User: A phenylalanine flanked by acidic residues marks a helical site on the target, a DUF7344 domain-containing protein from Halostella. What does a minibinder need to fit there?

Target sequence: MAESNQQVSQKRFTNSATDLPLDNVFEVLADQRRRNLLRYLLECDPPATVTEMADALLADAGTEGVEERRNLRISLHHVHLPKLDETGFVDYDAETNRVVGRNGIDQIAPYLDITETLER

Starting binder: DKELIKEIEEALKYFNELAEKAKKKIEKLNKQIKEAKEEEDEEDEEEAEELEEELEELQQAEPILKPFISAMKSHLAAQIVKLIEEEENEEDDD

Modelled complex:
């Protein structure tokens, strides 16, 4: 099937966010929690809450301890969601604890899928 | 600048390890599929089909990872060159 994006996959990153996203893409994809957050945002109905995201990540890991949930929510709120917002992959509203994925996630979805498959 | 280079190097290491893991899984699956097909009974044929589905998924990953890793290497090299040129311009401005 012919595709309208006849460019190589590398240029999708460049075209969608000029020259900015390569550094951001590499950084985001290097961290397992950020990869898992982005995968969740591809599937959920926006907006997502920090609590919903923490619950989803714990269910995938098979971990449901109270301490693990608390620690995950803290890291999402203070580290991972601010990073994803700063790099342009999400809109994070810390006052309402709501997250909306941005278009850039769709462009890296194939890489997210590959990392998920190979990390098993 | 140096911090960014380190982050890209770390990401590149991660993706190179993934590519190596994919190659090893593909080799293992090919061996298991060959062994299952040599038995030629109904239960082993069903196992071979499941393994072939997994193999197909992994084989689709490798041609995607290779260009991505190449792009990371090219981007890293460009950042290193830019850093070197900035240092040389400070000496050559005289």
């Amino acid at each position: 099937m012919a595709e309208s994006n006849q460019q190589v996959s590398q240029k999708r990153f460049t075209n969608s966010a000029t020259d900015l996203p390569l550094d951001n893409v590499f950084e985001v994809l290097a961290d397992q929690r950020r990869r898992n957050l982005l995968r969740y945002l591809l599937e959920c109905d926006p907006p997502a809450t920090v609590t919903e995201m923490a619950d989803a990540l714990l269910a995938d890991a098979g971990t449901e301890g109270v301490e693990e949930r608390r620690n995950l929510r803290i890291s999402l709120h203070h580290v991972h969601l601010p990073k994803l917002d700063e790099t342009g992959f999400v809109d994070y509203d810390a006052e309402t604890n709501r997250v909306v994925g941005r278009n850039g996630i769709d462009q890296i979805a194939p890489y997210l899928d590959i990392t998920e498959t190979l990390e098993r | 600048d140096k911090e960014l280079i380190k982050e890209i190097e770390e990401a590149l290491k991660y993706f190179n390890e993934l590519a190596e893991k994919a190659k090893k899984k593909i080799e293992k699956l090919n061996k298991q599929i060959k062994e299952a097909k040599e038995e030629e009974d109904e239960e082993d044929e069903e196992e071979a089909e499941e393994l072939e589905e997994e193999l197909e998924e992994l084989q689709q990953a490798e041609p995607i990872l290779k260009p991505f890793i190449s792009a990371m290497k090219s981007h890293l090299a460009a950042q290193i060159v830019k850093l070197i040129e900035e240092e040389e311009n400070e000496e050559d401005d005289d």

Model: That phenylalanine is the target's Phe26. The binder's first helix lies across target Leu29, Ala30, Thr115 and Leu118, while its second covers Phe26, Tyr111 and Ile114. All structures and outcomes here are computed, and none has been checked by experiment.

User: If the binder acquires Phe68→Leu, which way does predicted binding move?

Model: Upward, most likely. On the second helix, Phe68 touches target Phe13, Val25, Phe26, Leu29 and Tyr111. Leucine keeps only Phe26 and Tyr111, so a smaller hydrophobic group may simply fit better between those rings. This candidate becomes the working design.

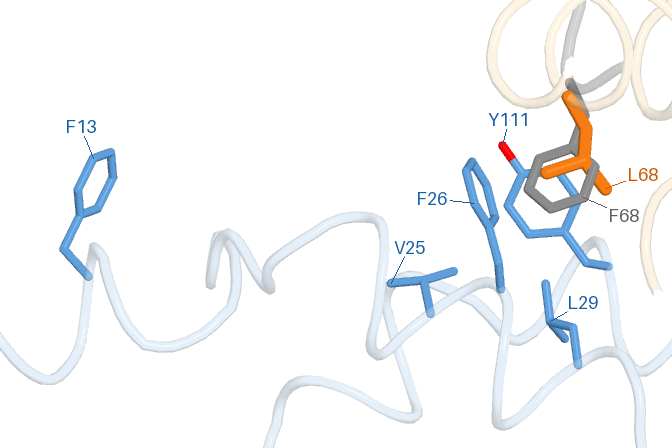
Phe68→Leu, old side chain gray and new orange, with target Phe13, Val25, Phe26, Leu29 and Tyr111 in blue. Each close-up shows one of several predicted models, with close polar atoms joined by dashes; a bond that most other predictions lack is treated as absent in the text.

User: Weaker or stronger with Leu4→Arg + Glu10→Lys + Ala11→Gly?

Model: Weaker, by prediction, so it is dropped. Along the first helix, Arg4 trades packing on target Asp23 for a salt bridge with Glu27, and Gly11 scarcely reaches target Ala30, which alanine rests against. Position 10 has no lasting contact either way. This candidate alone cannot assign blame.

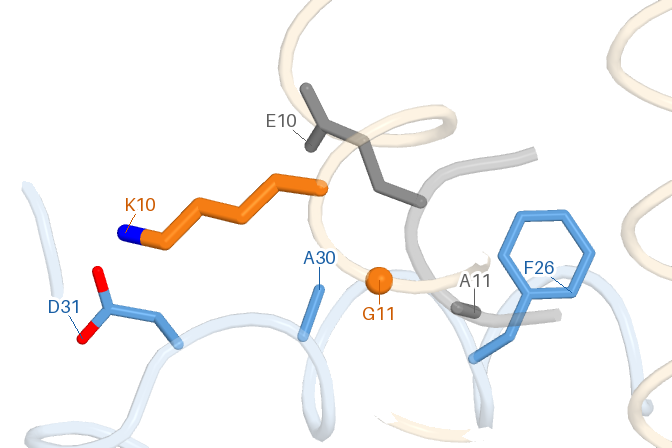
Ala11→Gly and Glu10→Lys near target Phe26, Ala30 and Asp31.

User: Does Leu4→Phe + Leu18→Lys + Ala22→Thr reduce binding?

Model: Yes, the predicted loss is large, and no reliable complex emerges. In the working design, the first helix's Leu4 meets target Asp23, Leu18 meets Thr115 and Leu118, and Ala22 meets Leu118. Lysine's charge may suit that hydrophobic patch poorly, but the substitutions are not separated.

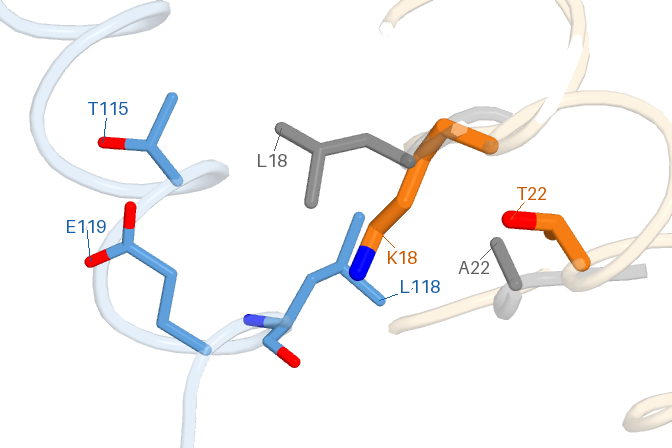
Leu18→Lys and Ala22→Thr, overlaid on the earlier pose, by target Thr115, Leu118 and Glu119.

User: Is binding increased, decreased or unchanged by Ala11→Gly alone?

Model: Decreased, in the model. Without its methyl group, position 11 only grazes target Ala30, and the binder's Leu4 and Glu7 lose their contacts with target Asp23 and Glu27. Glycine probably both leaves a gap and loosens the helix. Alanine stays.

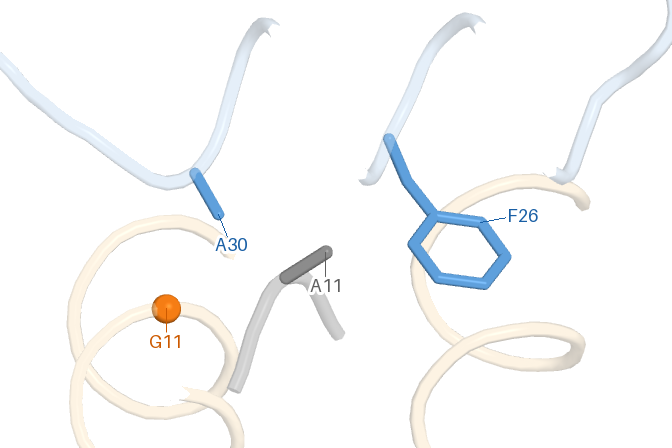
Ala11→Gly beside target Phe26 and Ala30.

User: Would you label Asn16→Ala + His75→Arg + Asp93→Asn a gain, a loss or neutral?

Model: Neutral, as predicted, so the working design stands. On the second helix, His75 hydrogen-bonds to target Asp23 and packs against it, Leu22 and Phe26. Arginine forms a salt bridge with Asp23 and keeps Phe26, perhaps an even exchange. Positions 16 and 93 stay off the interface.

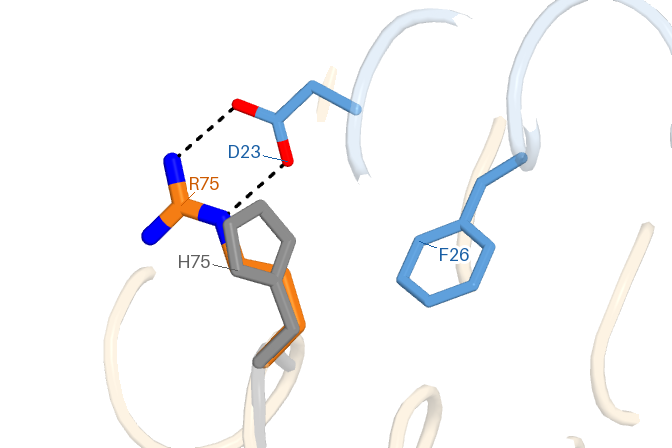
His75→Arg with target Asp23 and Phe26, the old binder overlaid on the new pose.

User: Suppose the working design takes Phe15→Met. Where does binding go?

Model: Sharply downward, most likely. Methionine touches target Leu29 and Thr115 from the first helix just as phenylalanine does. The binder's Leu68 slips off target Phe26, but the contacts hardly explain so large a drop.

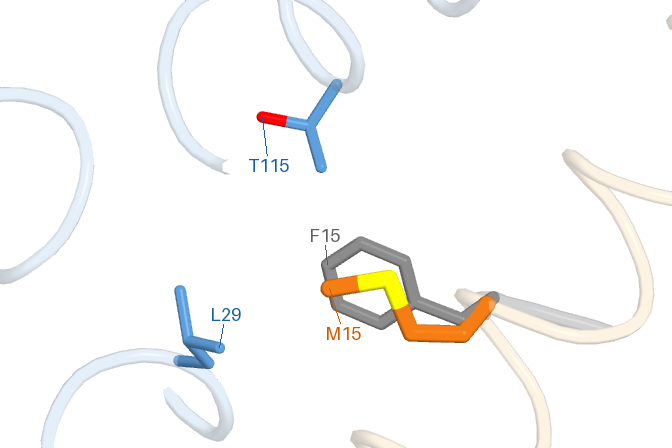
Phe15→Met with target Leu29 and Thr115, the old binder overlaid on the new pose.

User: Is the binder weaker or stronger with Leu4→Arg alone?

Model: Weaker, the prediction says. Arginine still packs on target Asp23 and adds salt bridges to it and Glu27, but the binder's Glu7 and His75 stop packing on those acids. Exposed salt bridges often gain little against water, and these may displace useful neighbors.

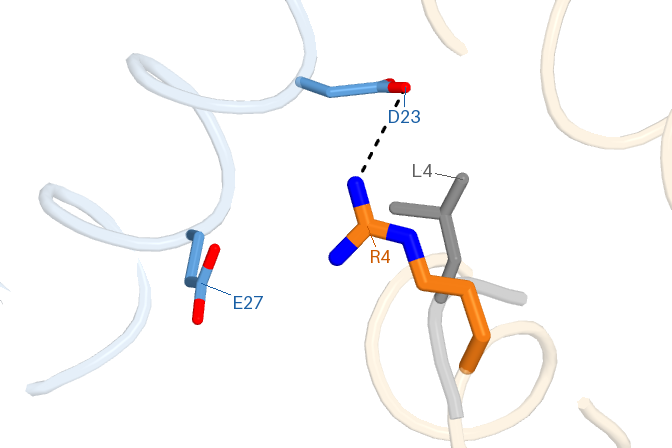
Leu4→Arg beside target Asp23 and Glu27.

User: Does Tyr14→Asn reduce binding?

Model: Yes, it is expected to reduce it greatly. From the first helix, Tyr14 hydrogen-bonds to target Arg35 and Glu119 and lies against Arg35 and Thr115. Asparagine merely brushes target Ala30; though polar, it seems too short to replace the ring and hydroxyl.

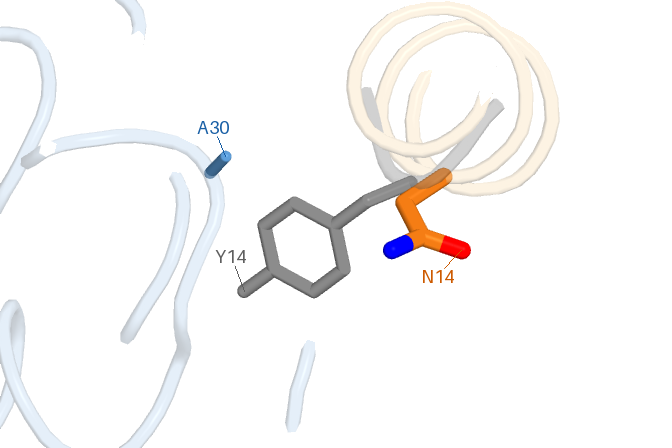
Tyr14→Asn near target Ala30, the old binder overlaid on the new pose.

User: How would you classify binding after Phe15→Ser + Glu57→Met + Leu68→Val?

Model: Increased, by prediction, making this the working design. Ser15 gives up target Leu29 and Thr115 for a hydrogen bond to Tyr111. On the second helix, Met57 touches target Thr117 as glutamate did, and Val68 keeps Tyr111 but leaves Phe26. The binder's Tyr14 also gains packing on Tyr111 and a hydrogen bond to target Arg39. Smaller side chains may let the helices settle closer, though no single substitution can be credited yet.

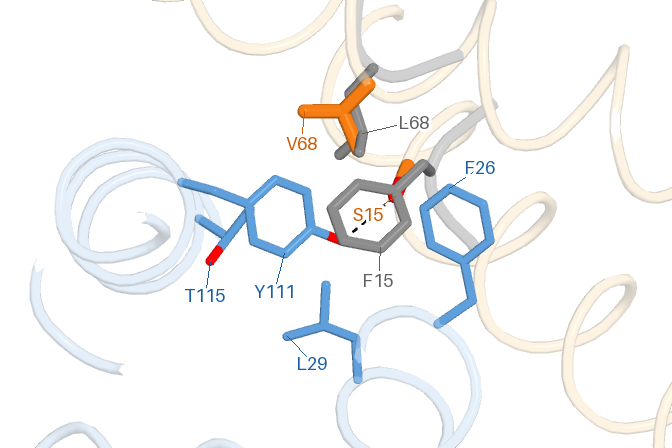
Leu68→Val and Phe15→Ser among target Phe26, Leu29, Tyr111 and Thr115.

User: On that background, is Leu4→Arg a gain, a loss or neutral?

Model: A large predicted loss. Arginine leaves target Asp23 and pairs with Glu27, but comes near the like-charged Lys83. The binder shifts, breaking its Ala11 contact with target Ala30 and its Tyr14 bond to Arg39. The salt bridge apparently cannot compensate.

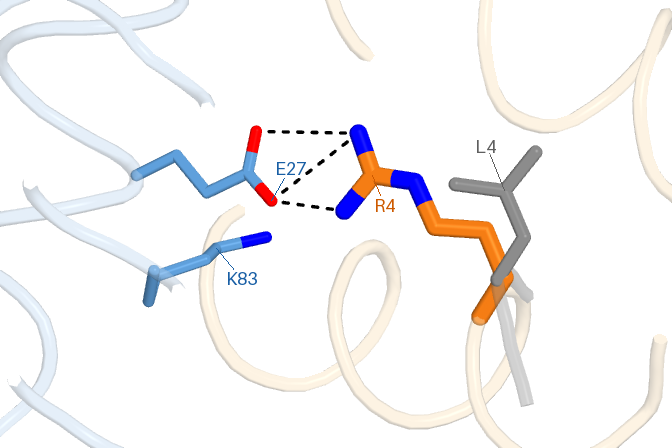
Leu4→Arg with target Glu27 and Lys83, the old binder overlaid on the new pose.

User: Which way would Ala36→Val + Met72→Lys + Val81→Leu send binding?

Model: Far downward, most likely, with no trustworthy placement of the binder. Ala36 and Val81 have no steady target contact in the working design, whereas Met72, on the second helix, rests on target Phe26. That makes lysine the suspect, without proving it.

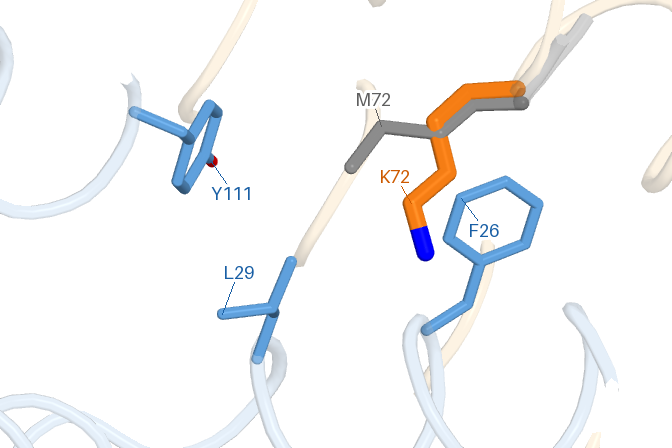
Met72→Lys, overlaid on the earlier pose, near target Phe26, Leu29 and Tyr111.

User: Weaker or stronger with Ala11→Gly + Leu12→Val + Ser15→Phe?

Model: Much weaker, as modelled. Gly11 loses target Ala30, Phe15 swaps the hydrogen bond with target Tyr111 for packing on Leu29, and position 12 makes no lasting contact before or after. The binder shifts, and either the glycine or the bulky ring could contribute.

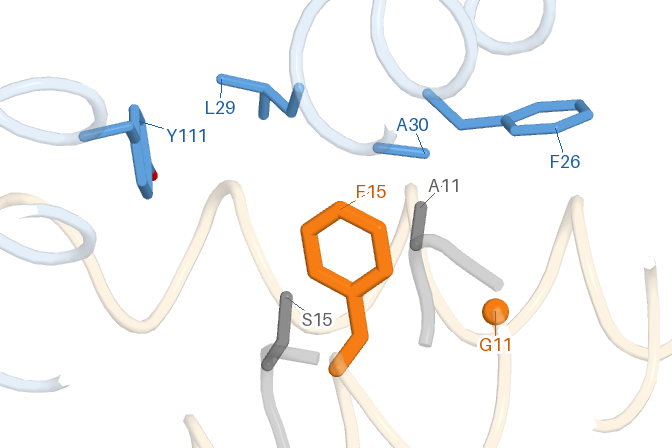
Ser15→Phe and Ala11→Gly among target Phe26, Leu29, Ala30 and Tyr111.

User: Does Met72→Lys alone reduce binding?

Model: Yes, predicted binding falls steeply, and the complex is too uncertain to show new contacts. Methionine gives target Phe26 a flexible, nonpolar cover; lysine probably puts a charge where water cannot easily reach it.

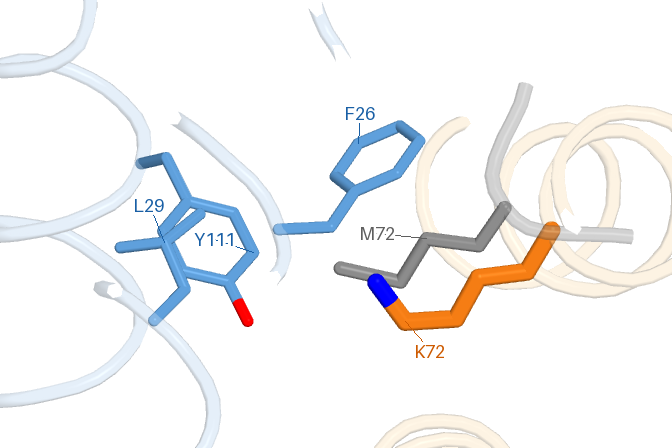
Met72→Lys, overlaid on the earlier pose, beside target Phe26, Leu29 and Tyr111.

User: Increased, decreased or unchanged with Leu4→Arg + Ala48→Leu + Met72→Lys?

Model: Greatly decreased, by prediction, with no dependable pose. The second helix's Ala48 sits off the interface, while Leu4 and Met72 touch target Asp23 and Phe26. Arg4 and Lys72 each do heavy damage alone, so little can be inferred about Leu48.

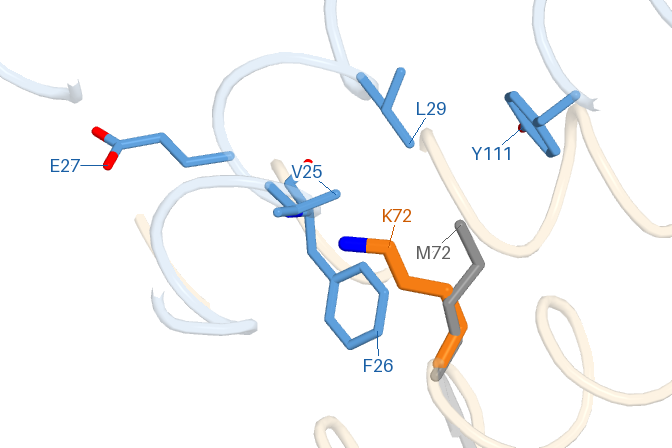
Met72→Lys, overlaid on the earlier pose, with target Val25, Phe26, Glu27, Leu29 and Tyr111.

User: Gain, loss or neutral for Ser15→Phe alone?

Model: A large computed loss, with no convincing complex. The change removes the hydroxyl that bonds to target Tyr111, so serine matters in this design. Phenylalanine is tolerated in earlier designs, which suggests its fit depends on positions 57 and 68.

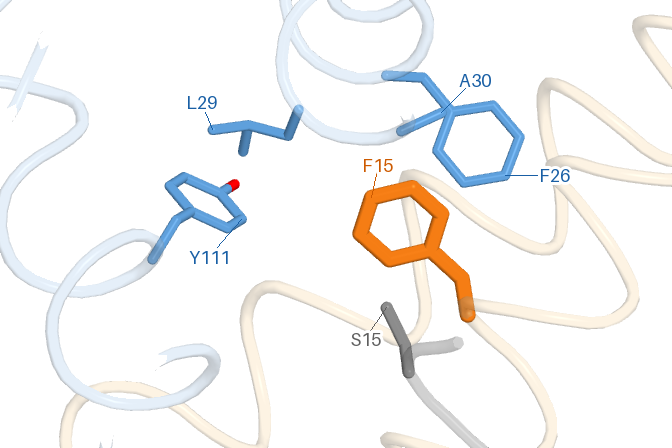
Ser15→Phe amid target Phe26, Leu29, Ala30 and Tyr111.

User: If the working design acquires Leu4→Arg + Asp92→Asn + Asp93→Asn, where does binding move?

Model: Steeply downward, most likely. Positions 92 and 93, at the second helix's end, stay clear of the target. Arg4 again pairs with target Glu27 near Lys83, and the binder shifts much as with that substitution alone.

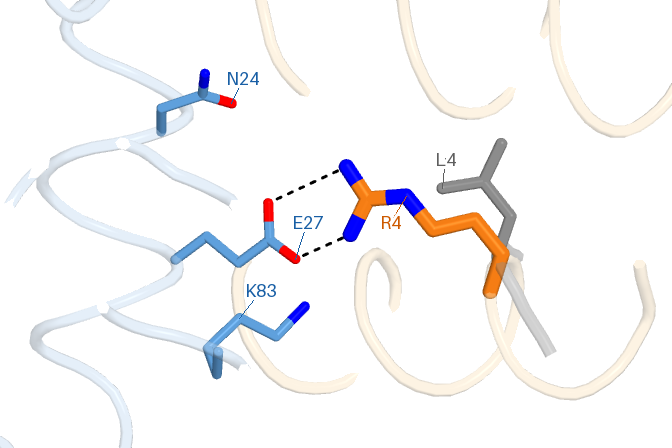
Leu4→Arg with target Asn24, Glu27 and Lys83, the old binder overlaid on the new pose.

User: Which design comes out best?

Model: The one carrying Phe15→Ser + Glu57→Met + Phe68→Val. It is predicted to bind far better than the starting binder, with a confidently modelled interface.

Final binder: DKELIKEIEEALKYSNELAEKAKKKIEKLNKQIKEAKEEEDEEDEEEAEELEEELEMLQQAEPILKPVISAMKSHLAAQIVKLIEEEENEEDDD

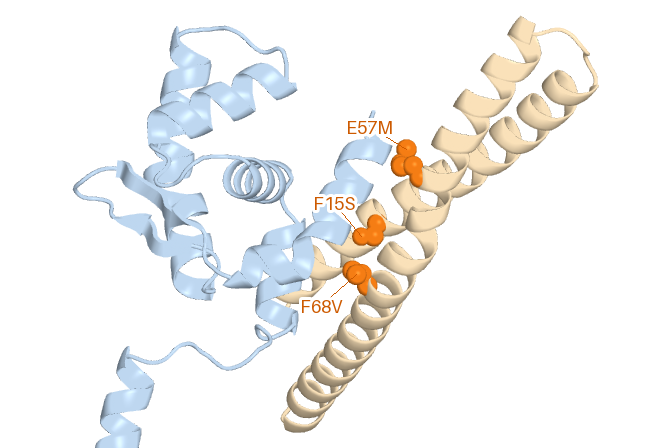
The final complex, target pale blue and binder pale orange, with side chains that differ from the start as orange spheres.

User: So what does this target want from a binder?

Model: On the first helix, the predictions favor leucine at 4 beside target Asp23, alanine at 11 against Ala30, and tyrosine at 14 reaching Arg35, Arg39 and Glu119. They favor serine at 15 bonding to target Tyr111, at least alongside Met57 and Val68. The binder's Leu18 and Ala22 cover target Leu118, though neither is tested alone.

On the second helix, they favor a compact hydrophobic residue at 68 against target Tyr111 and methionine at 72 on Phe26, with the binder's Ala61, Ile64 and Leu65 covering Ile114. Histidine or arginine at 75 can pair with target Asp23.

They disfavor arginine at 4 despite its salt bridges, glycine at 11, asparagine at 14, lysine at 72, and methionine or a restored phenylalanine at 15.